Scientist: A lone tryptophan sits among the aspartates and glutamates of this site on a Curtobacterium metalloprotease. The binder is an antibody Fv, numbered sequentially along each chain.

The target is: MHIVVRRSGGLAGTSRGWRVDTESRDDPDAWYDLVGALPREEPVRRRRVVPDDFTWTVTVARTTVTIPGSQLDGPWAALVRRVRDEGDPD

The starting design is: VH: QVQLVQSGAEVKKPGASVKVSCKASGYTDDYYTMHWVRQAPGQGLEWMGRINVGLGIAKYAPRLQDRVTMTRDTSTSTVYMELSSLRSEDTAVYYCARGSSYRKGSTNRRDYWGQGTTVTVSS VL: DVVMTQSPLSLPVTLGQPASISCKSSQSLLYDKGFSFLNWFQQRPGQSPRRLIYKESNRDSGVPDRFSGSGSGTDFTLKISRVEAEDVGVYYCMQRLEPPRTFGQGTRLEIK

Modelled complex:
């Protein structure tokens, strides 16, 4: 499957993306476990606005979740970090 | 360089349990899967299951799922495999193994195996 | 479970000659149009296993180029172009497309 992480906004208003094709990796099971740990619904809502915050979009296969940077935590933060550390620029 | 060092040989009676440890050293992150594979004397390899070290999520071969438990201790970089209700057929060398990390994009693709732990189940 | 069948189970080879090991799966291991989830392992006498080939044909780092893998979804071959003394051991194929991961029975390579 494909995982795409994009960060946009912040003070500079920039956009950066990273991507992973899990089937190209030496340990695809580690990626599948990371995805399987994602909650179906985030307990944190984006109702509170933080000025100049980043907006994260995380696409797993065909499903996209949008998360404010100030609320990026838990299993979603773990996925984002891994994709940034080991993924390719998008 | 990653090294996997397993606990020492065990001799058990039928019906007992065994817990084998596998300590990783030389690694730089905890994002990987540790696999357990066993080999009965003179036989081939049997995959027992895996544990995701970062998440603690384990998956087991269906044939063993009622008797095997895999756990980890991230503070000591150690994974454990426990097999209960031992039978003579469980006499084997038990290996832990992992793949390489993807951290750098240009990867040194190899696997790492522990030295093996001999478990003998005799009545 | 996917059954992996190796042949031959015993393979005596003269030093410097080629060797070929066959592995068949009970179902296709083709993931995408580009590769199959089939690995090859070597176990030298008295040692732990070591991966040689991943995703059908890709050599791991440090594996000599005399080792090559090929296949066609259900039929896979490991070739050694010129057998050396250090190649003595047991060779296993393994599938990882469908859980649980399953190995072939092994092929014992010996120098005759």

Colleague: Every structure and outcome here is a computer prediction, with no experiment to confirm it.

Scientist: The first round puts tyrosine in place of heavy-chain Asn52, in CDR-H2, which rests against target Asp33. How would you summarise the consequence?

Colleague: Reduced predicted binding, so the starting design remains the current lead. The tyrosine cannot be placed reliably. Its ring may be too bulky, but that is a guess.

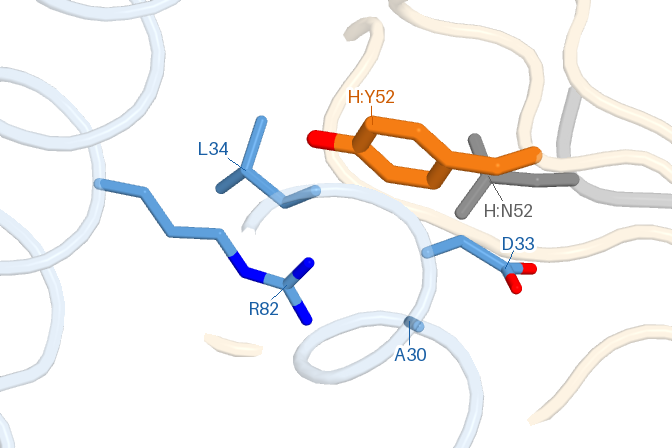
Tyrosine (orange) in place of heavy-chain Asn52 (gray), with target Ala30, Asp33, Leu34 and Arg82 (blue). Each close-up shows one of several predicted models, with close polar atoms joined by dashes; only those that persist from model to model count as bonds in the text.

Scientist: Light-chain Phe37, in CDR-L1, lies against target Glu23. Is histidine in its place harmful or helpful?

Colleague: Helpful, by prediction, and it is kept. Histidine still meets Glu23, and a polar ring probably suits that acidic neighbour better. Light-chain Tyr31 and Lys55 gain hydrogen bonds to target Asp21 and the Ser24 backbone respectively, while light-chain Arg96 loses its salt bridge to target Asp29.

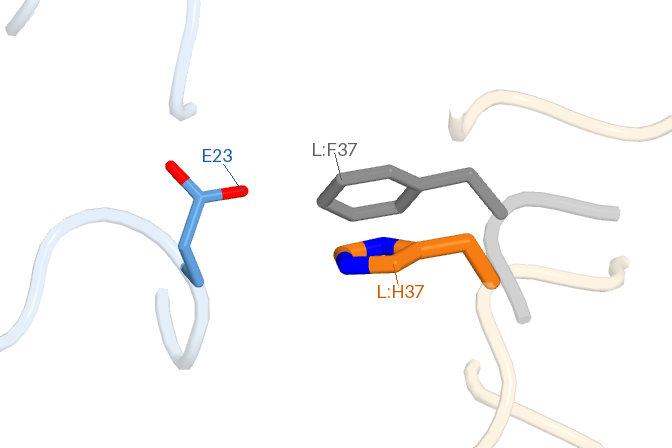
Histidine in place of light-chain Phe37, with target Glu23.

Scientist: Heavy-chain Tyr31, in CDR-H1, leans on target Arg82 and hydrogen-bonds to it through its own backbone. Say we put arginine there. Gain, loss, or no real change?

Colleague: A large predicted gain, and this becomes the current lead. Arginine keeps both contacts and adds salt bridges to target Asp85 and Glu86, which apparently outweigh repulsion from Arg82.

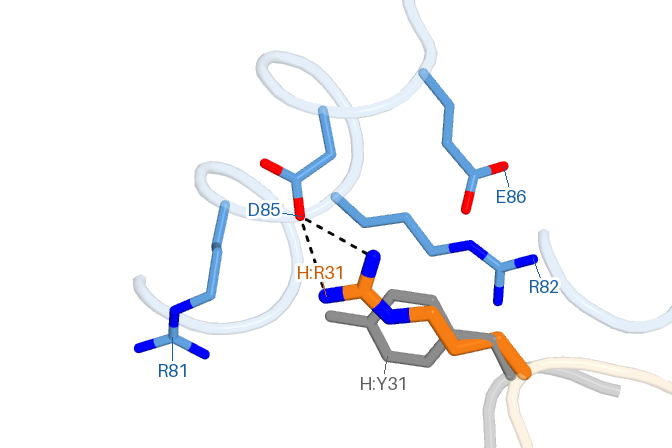
Arginine in place of heavy-chain Tyr31, with target Arg82, Asp85 and Glu86.

Scientist: This round puts glutamate in place of heavy-chain Gly99, which grazes target Asp26 from CDR-H3. It adds alanine in place of light-chain Tyr31, which hydrogen-bonds to target His2 and Asp21, and tyrosine in place of light-chain Phe35, which covers target Glu23 and Ser24. What is the consequence?

Colleague: Greatly reduced predicted binding, so none is kept. Tyr35 hydrogen-bonds to target Glu23, but alanine makes no lasting contact, and Glu99 presses on target Asp26, near Asp27. The lost ring and charge repulsion are both plausible causes.

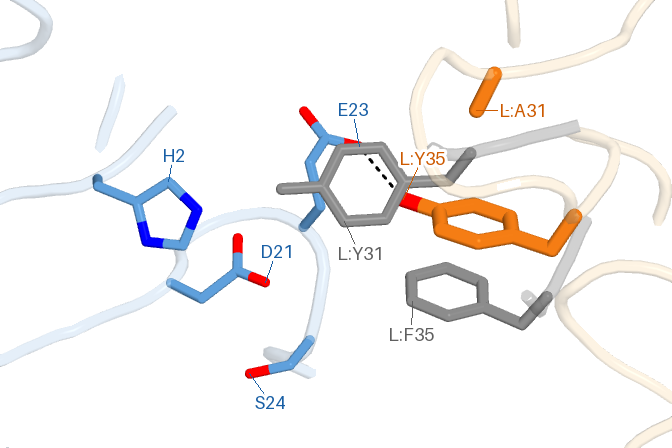
Alanine and tyrosine in place of light-chain Tyr31 and Phe35, with target His2, Asp21, Glu23 and Ser24.

Scientist: Does isoleucine in place of heavy-chain Tyr102, a CDR-H3 residue resting on target Glu86, help or harm?

Colleague: It harms the modelled complex, so tyrosine stays. Isoleucine only brushes target Asp26 and Glu86, and hydrogen bonds shift elsewhere. It probably lacks the ring's reach.

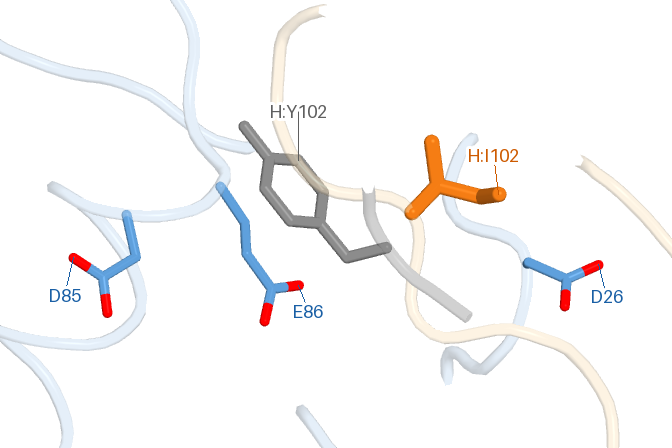
Isoleucine in place of heavy-chain Tyr102, with target Asp26, Asp85 and Glu86.

Scientist: Heavy-chain Arg31 bridges to target Asp85 and Glu86. Say we put phenylalanine there, with threonine in place of heavy-chain Ala58, which has no stable contact, and proline in place of heavy-chain Gly99, beside target Asp26. Gain or loss?

Colleague: A predicted gain, and all three join the current lead. Phe31 gives up those bridges and nestles against target Ala30, Trp31, Leu34, Arg82 and Glu86. Pro99 meets target Asp27, Thr58 stays off the interface, and heavy-chain Asp29 and Asp30 form salt bridges to target Arg82. Covering a hydrophobic patch may explain it, but no mutation can be credited alone.

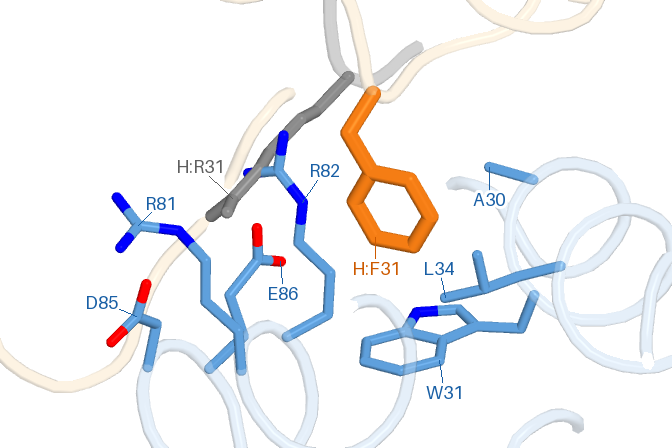
Phenylalanine in place of heavy-chain Arg31, with target Ala30, Trp31, Leu34 and Arg82.

Scientist: Heavy-chain Thr33, in CDR-H1, hydrogen-bonds to target Asp27 and fits against it, Asp29 and Ala30. What follows from asparagine in its place?

Colleague: Weaker predicted binding, so threonine stays. The hydrogen bonds survive, but the fit against target Asp29 and Ala30 goes, suggesting that threonine's branched shape matters.

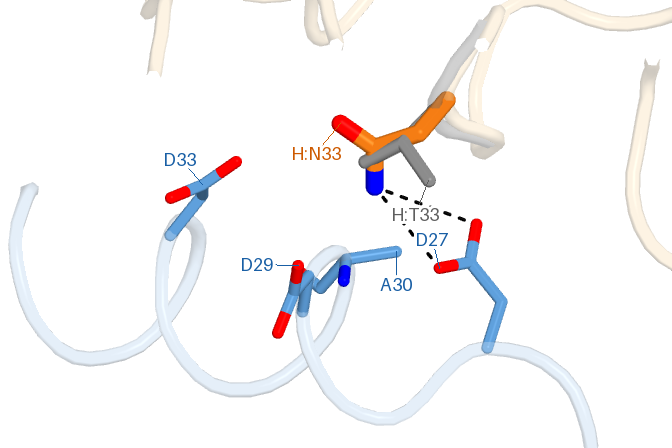
Asparagine in place of heavy-chain Thr33, with target Asp27, Asp29 and Ala30.

Scientist: Heavy-chain Arg103, in CDR-H3, has no lasting hold on the target. Is tyrosine in its place harmful or helpful?

Colleague: Neither; it is predicted to be roughly neutral and is not kept. Tyrosine finds no partner either, which is probably why.

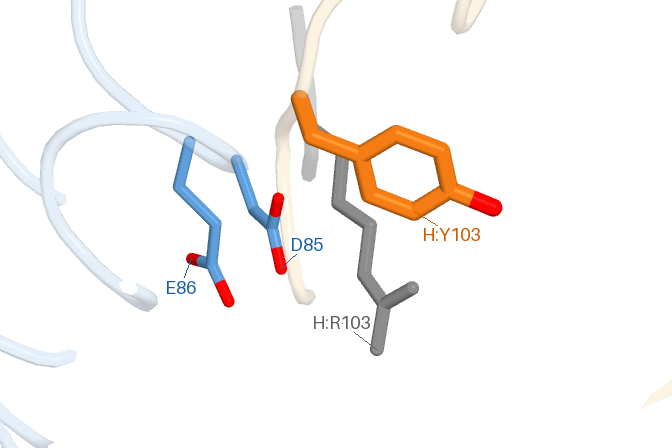
Tyrosine in place of heavy-chain Arg103, with target Asp85 and Glu86.

Scientist: Say we put arginine in place of neighbouring heavy-chain Lys104, which just reaches target Gly87. Any change?

Colleague: No real change is predicted, so lysine stays. Arginine hydrogen-bonds to the backbone of target Arg84 and Gly87, but such bonds at the rim may merely replace bonds to water.

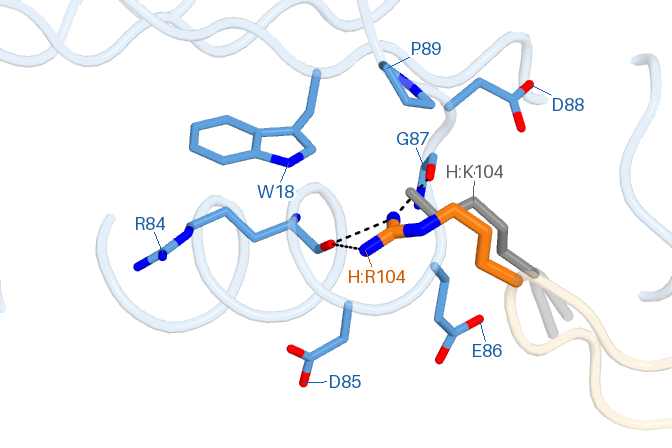
Arginine in place of heavy-chain Lys104, with target Arg84 and Gly87.

Scientist: Light-chain Arg96, in CDR-L3, hydrogen-bonds to the backbone of target Glu23 and Arg25 and lies on Pro28. Summarise the effect of glutamine in its place.

Colleague: Reduced predicted binding, and it is dropped. Glutamine only skims target Pro28 and seems too short to reach that backbone. New contacts from CDR-L1 to target Glu23 do not compensate.

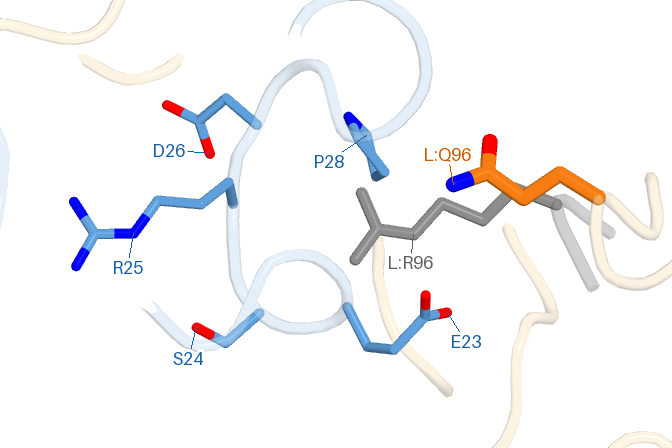
Glutamine in place of light-chain Arg96, with target Glu23, Arg25 and Pro28.

Scientist: Now take tyrosine in place of that same light-chain Arg96, lysine in place of the unengaged heavy-chain Arg103, and glutamine in place of heavy-chain Asp29, which pairs with target Arg82 but sits near Glu86. Helpful or harmful?

Colleague: Harmful, by prediction, so the current lead stands. Gln29 trades the salt bridge for a hydrogen bond, neither Tyr96 nor Lys103 engages the target, and light-chain Arg51 loses its salt bridge to target Asp26. Removing Arg96 probably contributes, given the previous round.

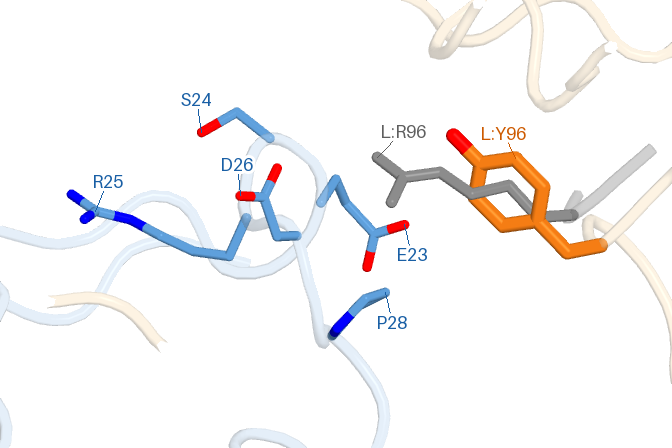
Tyrosine in place of light-chain Arg96, with target Glu23, Arg25 and Pro28.

Scientist: Say asparagine returns in place of heavy-chain Thr33, at target Asp27. With it come histidine in place of light-chain Tyr31, which holds target Asp21 and Glu23, and asparagine in place of light-chain Lys55, which bonds from CDR-L2 to the target's Ser24 backbone. Gain or loss?

Colleague: A large predicted loss, and none is kept. Asn33 again covers less surface, His31 lets go of target Asp21, and Asn55 loses the backbone bond. Asn33 alone costs less, so one or both light-chain mutations probably add harm.

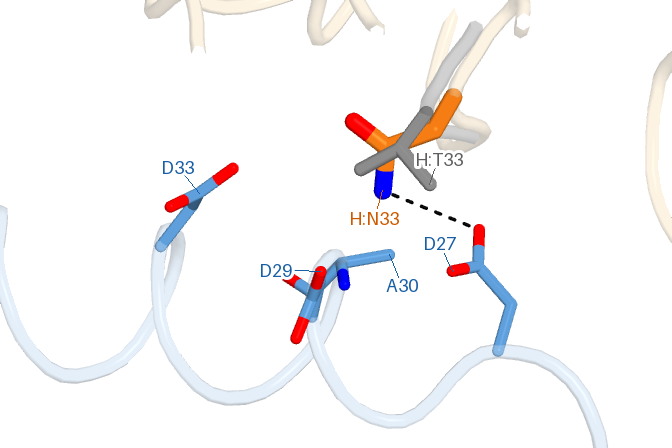
Asparagine in place of heavy-chain Thr33, with target Asp27, Asp29, Ala30 and Asp33.

Scientist: Heavy-chain Tyr32, in CDR-H1, only grazes target Asp27 and Ala30. What does proline in its place do?

Colleague: It sharply reduces predicted binding and is dropped. Proline makes no stable contact, and heavy-chain Phe31 and Thr33 both lose some packing. Its constrained backbone may distort the loop that positions them.

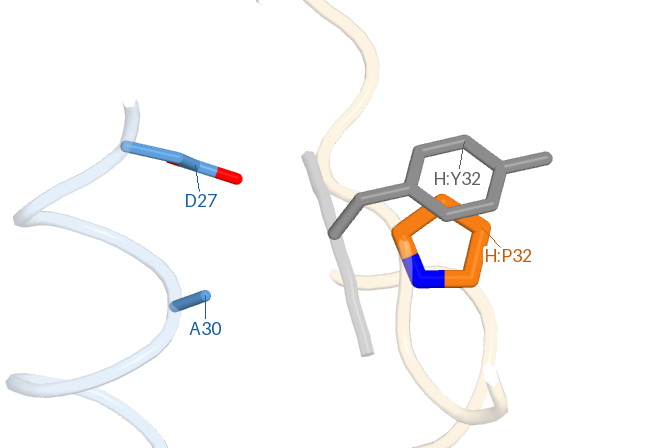
Proline in place of heavy-chain Tyr32, with target Asp27 and Ala30.

Scientist: Is aspartate in place of light-chain Arg96, the partner of target Glu23, Arg25 and Pro28, harmful or helpful?

Colleague: Harmful in the prediction, so arginine stays. Aspartate holds none of them, and light-chain His37 comes away from target Glu23. Like glutamine and tyrosine, it apparently cannot supply arginine's hydrogen bonds.

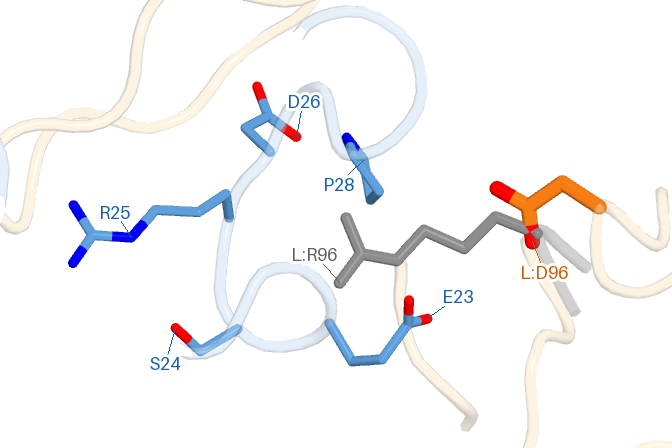
Aspartate in place of light-chain Arg96, with target Glu23, Arg25 and Pro28.

Scientist: Say we put glutamate in place of heavy-chain Arg109, which forms a salt bridge from CDR-H3 to target Asp26. Gain, loss, or no real change?

Colleague: No real change in predicted binding, and it is not adopted. The bridge gives way to neighbouring like charges, while heavy-chain Tyr102 and light-chain Phe35 gain packing. The contacts don't clearly explain this tolerance.

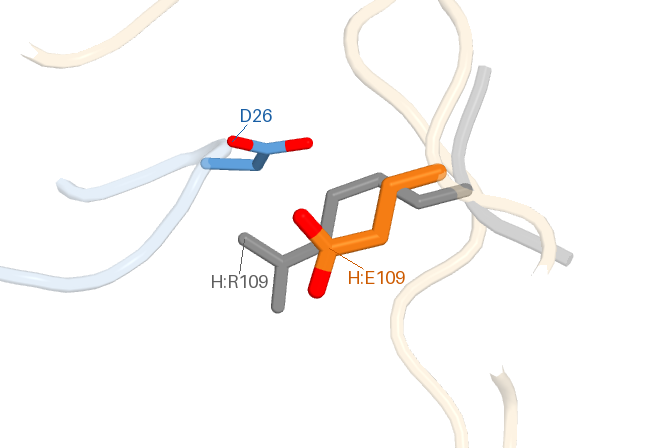
Glutamate in place of heavy-chain Arg109, with target Asp26.

Scientist: What is the consequence of valine in place of heavy-chain Ile57, which touches target Asp33 from CDR-H2?

Colleague: Essentially unaltered predicted binding, so isoleucine stays. Valine makes the same contact, suggesting that the extra carbon adds little.

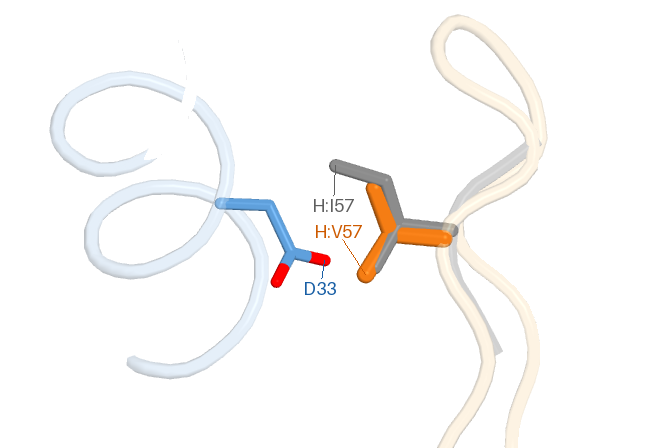
Valine in place of heavy-chain Ile57, with target Asp33.

Scientist: Does glutamine in place of heavy-chain Tyr32, with its light touch on target Asp27 and Ala30, help or harm?

Colleague: It is predicted to harm and is dropped. The light touch persists, but heavy-chain Asp30 loses its salt bridge to target Arg82. Together with the proline result, this suggests that the ring supports the loop's shape.

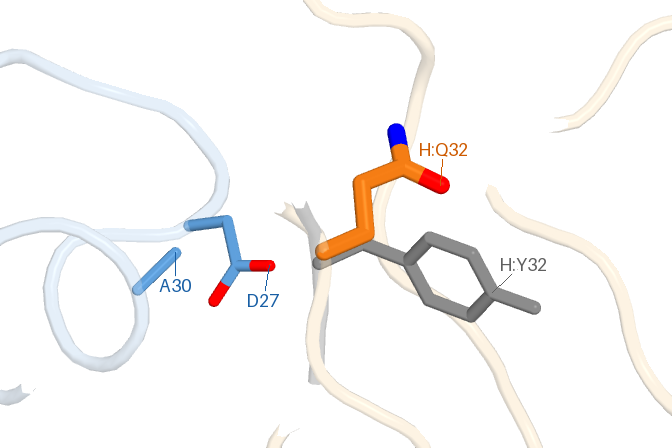
Glutamine in place of heavy-chain Tyr32, with target Asp27 and Ala30.

Scientist: Which design comes out best?

Colleague: The one carrying light-chain His37 and heavy-chain Phe31, Thr58 and Pro99. Its predicted binding is far better than the starting design's, and its interface is confidently modelled.

Its sequence is: VH: QVQLVQSGAEVKKPGASVKVSCKASGYTDDFYTMHWVRQAPGQGLEWMGRINVGLGITKYAPRLQDRVTMTRDTSTSTVYMELSSLRSEDTAVYYCARPSSYRKGSTNRRDYWGQGTTVTVSS VL: DVVMTQSPLSLPVTLGQPASISCKSSQSLLYDKGFSHLNWFQQRPGQSPRRLIYKESNRDSGVPDRFSGSGSGTDFTLKISRVEAEDVGVYYCMQRLEPPRTFGQGTRLEIK

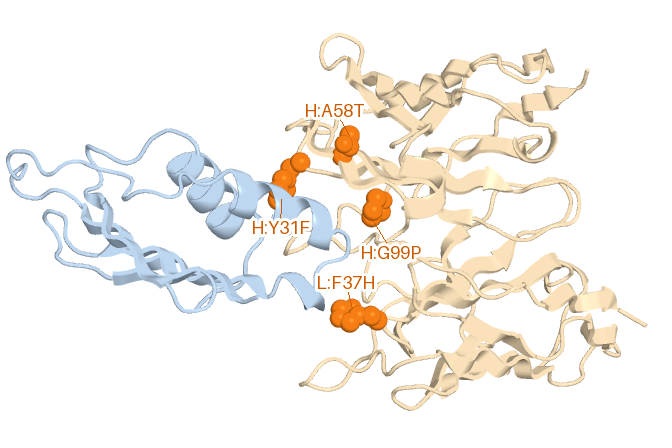
The whole final complex, with the target pale blue, the binder pale orange and the mutated side chains as orange spheres.

Scientist: So what does this target want from a binder?

Colleague: The predictions favor a well-supported CDR-H1. Heavy-chain position 31 can use arginine to reach target Asp85 and Glu86 or, as in the best design alongside Thr58 and Pro99, phenylalanine to cover the patch around target Trp31. Heavy-chain Tyr32 seems to brace the loop, and the small, branched Thr33 both bonds and packs at target Asp27. Around them, heavy-chain Asp29 and Asp30 pair with target Arg82, while heavy-chain Arg50 and light-chain Arg51, neither of them varied, pair with target aspartates.

On the light chain, the predictions favor polar rings at 31 and 37, facing target Asp21 and Glu23, and arginine at 96 to bond with the target's backbone. On the heavy chain, they argue against tyrosine at 52, isoleucine at 102 and especially proline at 32. Mutations at heavy-chain 57, 103, 104 and 109 make little difference, so even on this acidic surface, a positive charge seems to pay only in the right place.